# Recognizing a hydrophobic patch on an SCP2 domain

The surface covered by the binder is a largely hydrophobic patch on an SCP2 domain-containing protein from Bacillales. A short helix displays phenylalanine, methionine, valine and threonine side chains, a second helix adds a leucine and another methionine, and a loop provides a polar edge. The structures and outcomes described here are all computed predictions, not measurements.

Target sequence: MSEQVTNASLAEIKQYIEKELNENPAPIADVNVVYQFDLTGDEEDSFQLQLNGGQAKVVPTSETTADCTLVMSADSFRKFLTGKLSGTVAFMTGKLKIKGELAKAMKLEQILKQYNING

Starting minibinder, 67 residues: QNPLERVIALGLFSEEDREAFIAEAEEYGDDPRVRRVLRRYRRGEYASLRSFLRELYRTKTEVVENQ

Co-folded model of the target and the binder:
């Protein structure tokens, strides 16, 4: 699972995130937050993970205002998803920039860990 | 408030995060300033874990900014 994310395209990763969260909605049942990811570097991209009432949608960034924006390289994003990069340490060291509440970004990391199987 | 103090104040700096931060700082161990901070910590020369982490963070930040 984590090896597949490491080598997957961003499009595949987005589909995987949406699928995994919707198949097991318990960790997101009470989460109503629009997260935005602004990926930098060689794989520039911007998309939103919209969590609402136990449902997850991954959509291209548009006019919907995000509650929390995480800015990082695509490489850091893959490491963040697979648990190889601590969001807290990345924030402290400048690899992760956050627009919005820091606690919301760290909450997302904790949520995603519930979907990561030692892998 | 610097990023380390922010994450500590918010309760967002777990034992696992602390270990990851120290391990990352060891990658800068070729720099004599970082090496000295790590050595002092191993010798128990800091009054508290917080004082060690503050100096480690400041030292590593200076090393990175001077690159």
């Amino acid at each position: 699972m984590s090896e597949q994310v490491t080598n997957a395209s961003l499009a595949e990763i987005k589909q995987y995130i949406e699928k995994e969260l919707n198949e097991n909605p318990a960790p997101i049942a009470d989460v109503n937050v629009v997260y935005q990811f602004d990926l930098t570097g060689d794989e520039e991209d911007s998309f939103q993970l919209q969590l609402n009432g136990g449902q997850a949608k991954v959509v291209p960034t548009s006019e919907t205002t995000a509650d929390c924006t995480l800015v990082m390289s695509a490489d850091s994003f893959r490491k963040f998803l697979t648990g190889k990069l601590s969001g807290t340490v990345a924030f402290m060291t400048g690899k992760l920039k956050i627009k919005g509440e820091l606690a919301k970004a760290m909450k997302l990391e904790q949520i995603l860990k519930q979907y990561n199987i030692n892998g | 408030q610097n990023p380390l103090e922010r994450v500590i104040a918010l309760g967002l700096f777990s034992e696992e995060d602390r270990e990851a931060f120290i391990a990352e700082a060891e990658e800068y161990g070729d720099d004599p300033r970082v090496r000295r901070v790590l050595r002092r910590y191993r010798r128990g020369e800091y009054a508290s874990l917080r004082s060690f982490l503050r100096e480690l963070y400041r030292t590593k930040t200076e090393v990175v900014e001077n690159q």

At the outset, Pro3, Leu4 and Val7 of binder helix 1 gather around the target's Met92, as do Phe13 of the following loop, Phe21 of helix 2 and Tyr57 of helix 4. The binder's Leu10 and Leu12 cover target Leu102, while its Asp17 and Glu24 make polar contacts. Throughout, residues numbered above 67 belong to the target and the rest to the binder. Each design is made from and compared with the current lead, meaning the best design so far.

## The patch from Thr88 to Met106

The first design changes Arg6 to Val and Leu12 to Ile. Arg6 only grazes the target's Phe91, while Leu12 lies against Leu102 and Met106 and forms a backbone hydrogen bond to Thr88. The design ranks about level with the starting sequence, which remains the current lead. Ile12 keeps the contacts of leucine, Val6 settles against Phe91, and Asp17 now meets Val89. Position 12 appears to accept another aliphatic side chain of the same size.

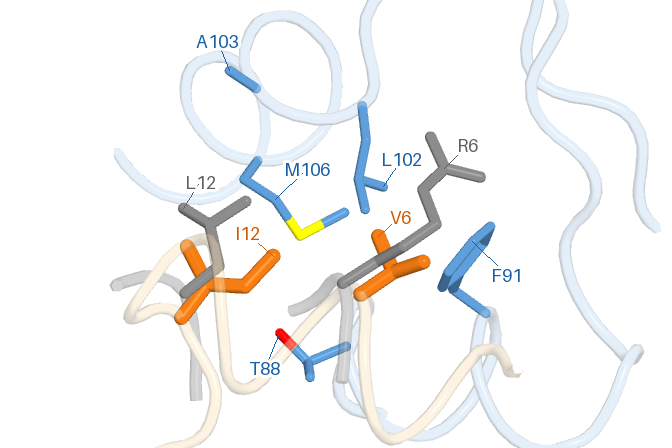
Leu12 to Ile and Arg6 to Val, with old side chains in gray, new ones in orange, and target Thr88, Phe91, Leu102 and Met106 in blue. In every panel, a dashed line is a polar contact in that particular model; a bond that most other predictions lack is treated as absent in the text.

Asp17 to Ala is paired with Phe21 to Lys. The aspartate hydrogen-bonds to target Ser86 and rests on Thr88, and the phenylalanine covers Val89 and Met92. Predicted affinity is far lower, and the binder cannot be placed reliably. Losing the hydrogen bond, bringing a charge onto a nonpolar surface, or both could be responsible.

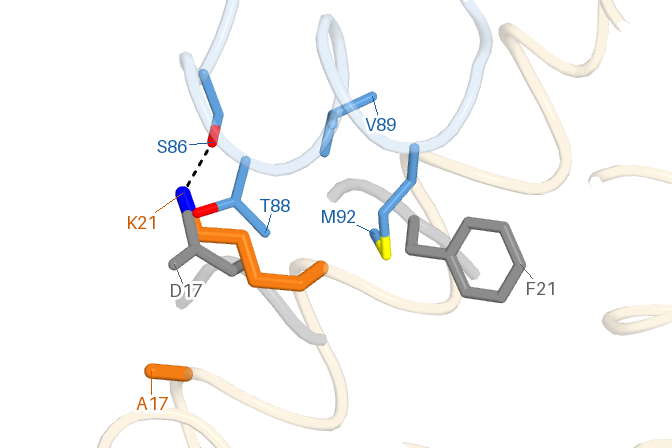
Phe21 to Lys and Asp17 to Ala, with target Ser86, Thr88, Val89 and Met92.

Phe21 to Tyr, made alone, adds a hydroxyl to the ring over target Val89 and Met92. This design ranks lower. Tyrosine keeps both contacts and also reaches Thr93, but the binder's Tyr57 loses its hydrogen bond to the Met92 backbone. In this setting, the added contact may not repay that loss.

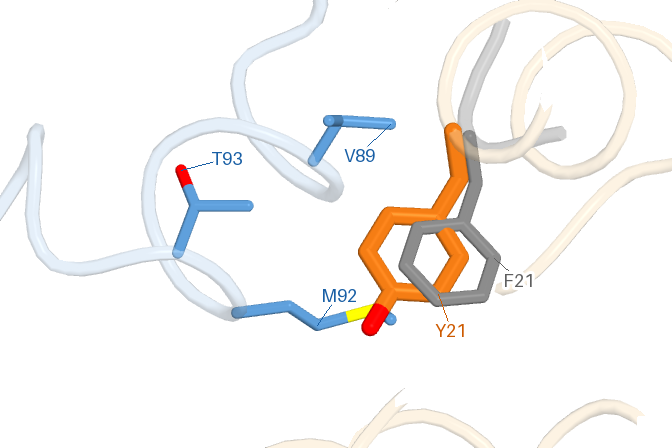
Phe21 to Tyr beside target Val89, Met92 and Thr93.

Next come Pro3 to Phe, at a contact with target Met92, and Asp17 to Ser, at the contact with Ser86 and Thr88. The calculation strongly disfavors the pair and yields no dependable arrangement of the complex. Serine may be too short to replace the carboxylate, or the large ring may fit poorly where proline begins the helix.

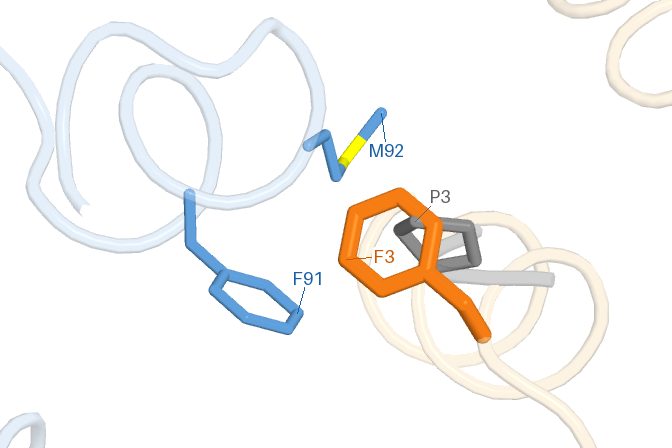
Pro3 to Phe, overlaid on the earlier pose, with target Phe91 and Met92.

Leu12 to Lys is a single substitution in the loop residue that covers target Leu102 and Met106. It ranks far lower, with the binding geometry left uncertain. The likely cause is the cost of removing water from a charged amine next to hydrocarbon and thioether groups, which offer little in return.

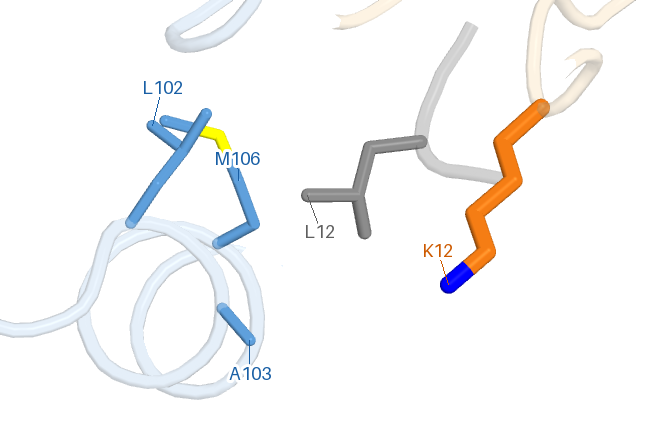
Leu12 to Lys, overlaid on the earlier pose, with target Leu102, Ala103 and Met106.

## The surroundings of target Met92 and Leu102

Glu24 to Asn and Tyr57 to Phe alter two polar contacts. Glu24 forms a salt bridge with target Lys95, and Tyr57 both touches Met92 and hydrogen-bonds to its backbone. Predicted affinity is lower, and no trustworthy model of the interface emerges. Asparagine lacks the charge and phenylalanine the hydroxyl, so either loss may contribute.

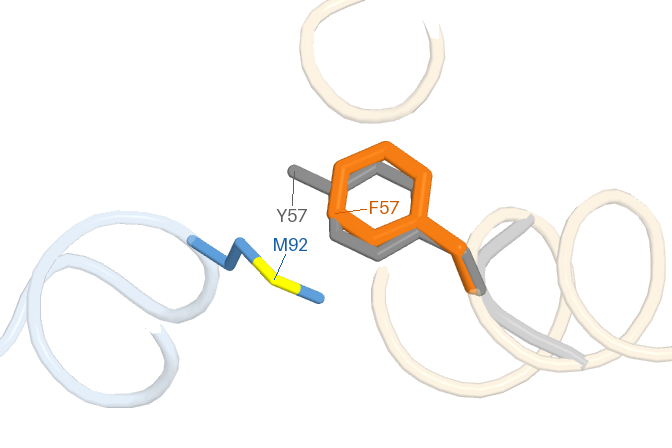
Tyr57 to Phe, overlaid on the earlier pose, next to target Met92.

In helix 1, Arg6 to Lys accompanies Leu10 to Phe. The arginine sits at the fringe of target Phe91, and the leucine leans on Leu102. The resulting design is strongly disfavored and has no well-defined position on the target. An aromatic ring may be too bulky for the space by Leu102, although its effect cannot be separated from that of the lysine.

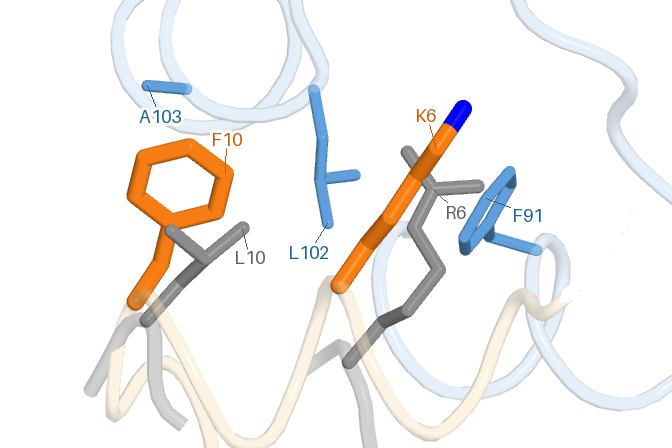
Arg6 to Lys and Leu10 to Phe, with target Phe91, Leu102 and Ala103.

Another design combines Arg6 to Phe, again at the edge of target Phe91, with Leu12 to Asp, over Leu102 and Met106. It ranks far below the current lead, and its contacts cannot be assigned. Taken with the lysine result, this suggests that the site facing position 12 rejects charge of either sign, though Phe6 may share the blame.

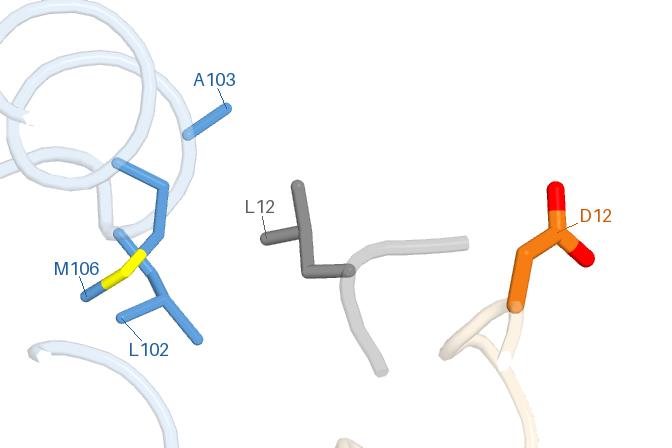
Leu12 to Asp, overlaid on the earlier pose, with target Leu102, Ala103 and Met106.

Asp17 to Leu and Tyr57 to Leu replace the hydrogen-bond partners of target Ser86 and the Met92 backbone, respectively. The calculation disfavors this design and leaves its placement in doubt. A leucine side chain can form neither bond, which plausibly accounts for the result.

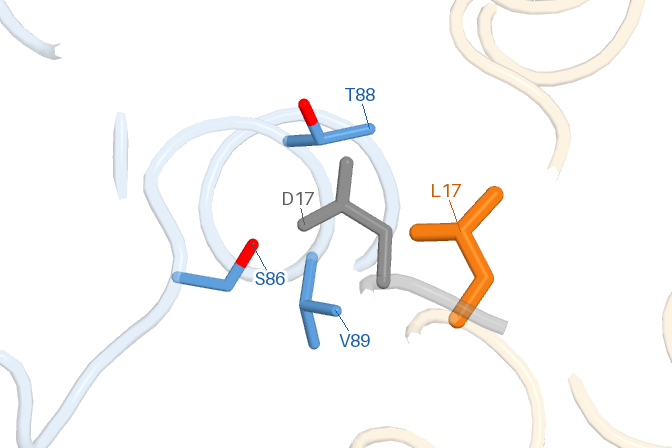
Asp17 to Leu near target Ser86, Thr88 and Val89.

Arg6 to Phe returns, now with Tyr57 to Ile, changing a marginal contact with target Phe91 and a hydrogen-bonded one with Met92. Predicted affinity is much lower, and the model of the complex is unreliable. The short, branched isoleucine may fail to reach Met92, or the new ring may disturb the fit of helix 1.

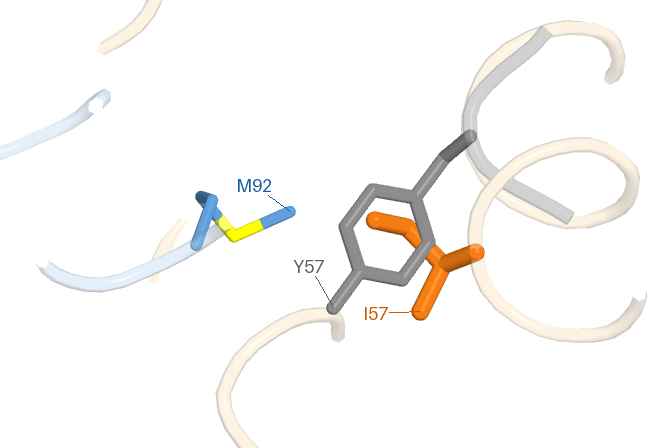
Tyr57 to Ile next to target Met92.

## The target's Ser86 loop and the start of binder helix 1

Ala20 to Glu lengthens a helix 2 side chain that scarcely reaches target Val89. The design ranks higher and becomes the current lead. Glu20 lies along Ser86 and Val89 and forms a hydrogen bond to the Ser86 backbone. Glutamate probably suits this boundary because its methylene groups can cover the valine while its carboxylate meets an exposed backbone amide in the loop.

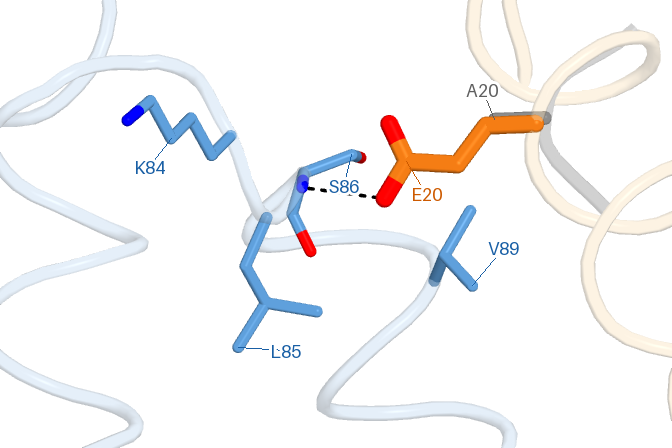
Ala20 to Glu, with target Lys84, Leu85, Ser86 and Val89.

With Glu20 carried forward, Leu4 to Ala shortens one of the side chains around target Met92. Predicted affinity falls sharply, and the binder no longer adopts a clear orientation. As the only substitution, it points to a need for leucine's bulk, either to enclose the methionine or to support the binder's own fold.

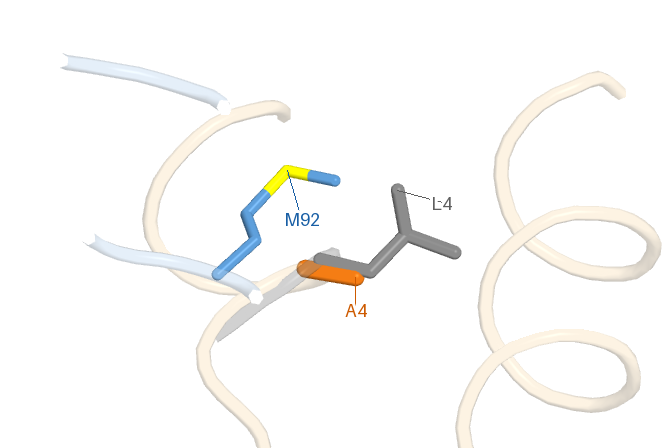
Leu4 to Ala beside target Met92.

Pro3 to Asn is tried together with Tyr57 to Lys. In the current lead, Pro3 touches target Phe91 and Met92, and Tyr57 still hydrogen-bonds to and rests against Met92. This combination ranks far lower, without a credible bound structure. Both substitutions bring strongly polar groups to a nonpolar surface, and either could be costly.

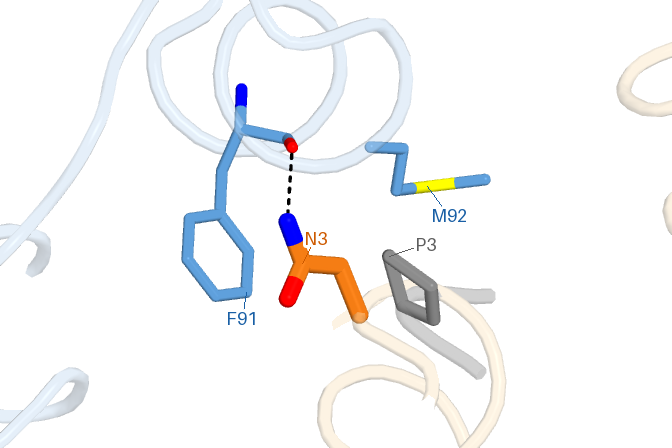
Pro3 to Asn, with target Phe91 and Met92.

Leu4 to Ile and Arg6 to Val change a contact with target Met92 and a glancing one with Phe91. The pair is strongly disfavored by the calculation, which does not settle on an interface. Val6 was tolerated in the first design, so suspicion falls on the shape of Ile4. However, two β-branched residues close together might also weaken the helix.

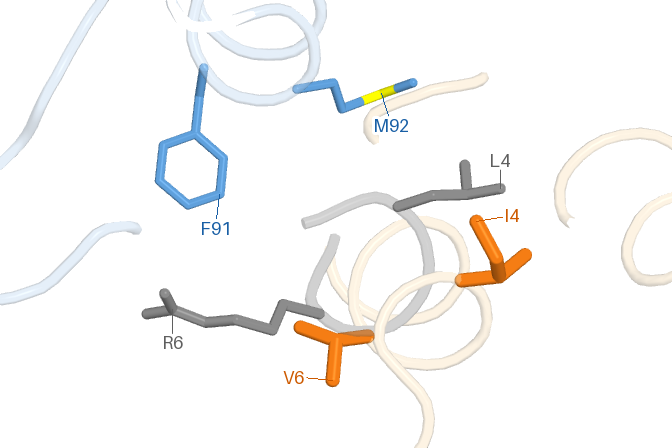
Leu4 to Ile and Arg6 to Val, overlaid on the earlier pose, with target Phe91 and Met92.

## The target's Thr93 edge and the binder's first loop

Phe21 to Tyr is now combined with Lys60 to Arg. In the current lead, Phe21 covers target Val89, Met92 and Thr93, while Lys60 of helix 4 just brushes Thr93. Predicted affinity is higher, and both substitutions join Glu20 in the current lead. Tyr21 keeps the ring's contacts, Arg60 lies against Thr93, and Phe13 gains a contact with Thr88. Meanwhile, Glu24 loses its salt bridge to Lys95, and Tyr57 loses both its hydrogen bond and its packing with Met92. Since tyrosine alone ranked lower earlier, its effect seems to depend on context, perhaps on Arg60, Glu20 or both.

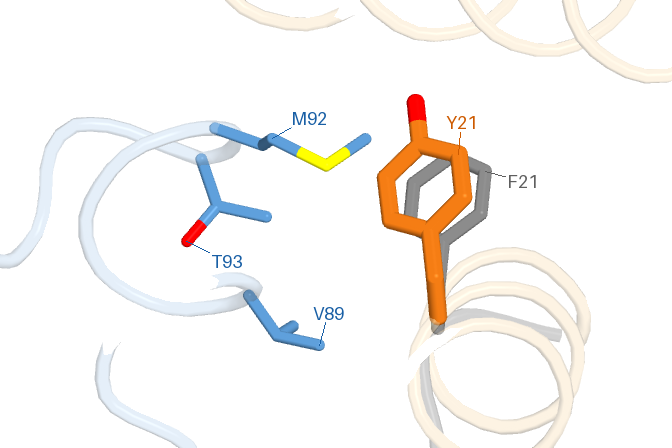
Phe21 to Tyr, with target Val89, Met92 and Thr93.

Arg6 to Gln is coupled with Phe13 to Met. Arg6 here skims target Phe91 and Leu102, and Phe13 sits against Thr88 and Met92. The calculation favors this design, making it the current lead. Gln6 rests on Phe91, while Met13 keeps the Met92 contact and gives up Thr88. Closer packing by glutamine or the flexibility of methionine could help, but the contacts do not show which matters.

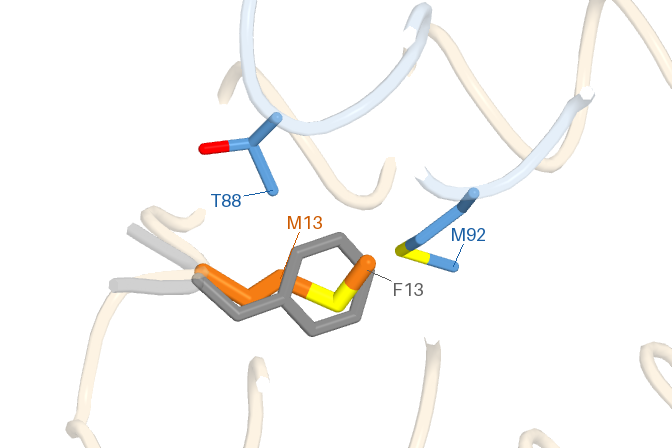
Phe13 to Met near target Thr88 and Met92.

Asp17 to Leu and Tyr21 to Arg act on helix 2, where Asp17 engages target Ser86 and Thr88, and Tyr21 spans Val89, Met92 and Thr93. The design ranks far lower and cannot be positioned with confidence. Like the earlier alanine and lysine pair, it removes a hydrogen-bonding carboxylate and trades a ring for a positive charge, so the cause may be shared.

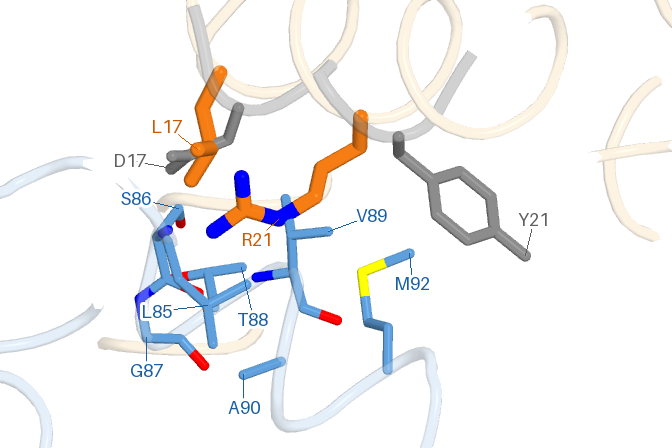
Tyr21 to Arg and Asp17 to Leu, overlaid on the earlier pose, with target Ser86, Thr88, Val89 and Met92.

Ala9 to Ser changes a helix 1 residue that has no consistent contact with the target. Predicted affinity is essentially unchanged, and the current lead keeps its alanine. Serine likewise finds no lasting partner, which probably explains the indifference.

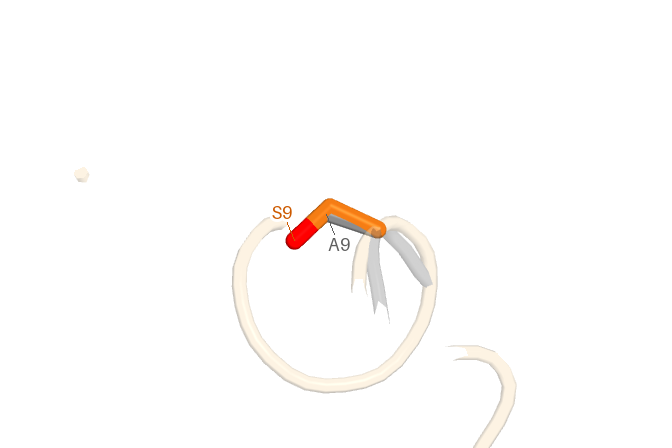
Ala9 to Ser, with no target residue near enough to be drawn.

Leu12 to His comes with Glu24 to Val. Leu12 still covers target Leu102 and Met106 and bonds through its backbone to Thr88, while Glu24 now rests on Thr93. This design ranks lower. His12 retains only the Met106 contact and Val24 hardly reaches Val89 or Thr93, although Tyr57 returns to Met92. The polar, flat imidazole seems a poor replacement for leucine, and the shorter side chain at 24 may add to the cost.

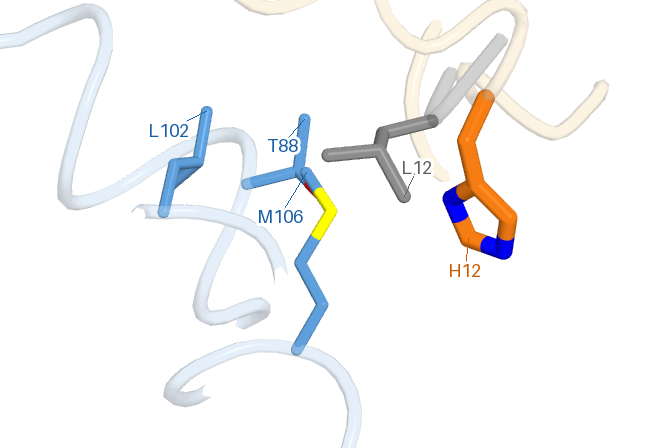
Leu12 to His, with target Thr88, Leu102 and Met106.

## The interface as a whole

The best design carries Arg6 to Gln, Phe13 to Met, Ala20 to Glu, Phe21 to Tyr and Lys60 to Arg. It ranks far higher than the starting design, and its interface is predicted with confidence.

Final sequence: QNPLEQVIALGLMSEEDREEYIAEAEEYGDDPRVRRVLRRYRRGEYASLRSFLRELYRTRTEVVENQ

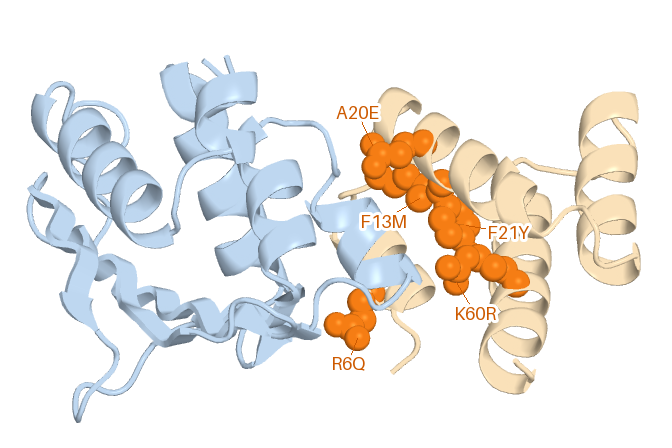
The final complex, with the target in pale blue, the binder in pale orange, and side chains that differ from the start as orange spheres.

The predictions favor a closely fitted nonpolar cover for the target's Phe91 and Met92, supplied by binder Pro3, Leu4, Val7 and Met13 and an aromatic ring at 21. Over target Leu102 and Met106 they favor aliphatic side chains, with leucine at 10 and leucine or isoleucine at 12, where the backbone also bonds to Thr88.

At the rim, they favor polar side chains able to reach a partner. Asp17 and Glu20 both hydrogen-bond to target Ser86, and Glu20 is the one gain traced to a single substitution. Gln6 against Phe91 and Arg60 against Thr93 are favored as members of pairs. The Glu24 salt bridge and the Tyr57 hydrogen bond are absent from the best design, although every design that replaces either residue, always alongside another change, ranks lower.

The clearest things to avoid, by these predictions, are a charged residue at 12 and a much smaller one at 4. Paired substitutions also argue, less directly, against giving up Asp17 or Pro3, placing a positive charge at 21, or using isoleucine at 4 or phenylalanine at 10.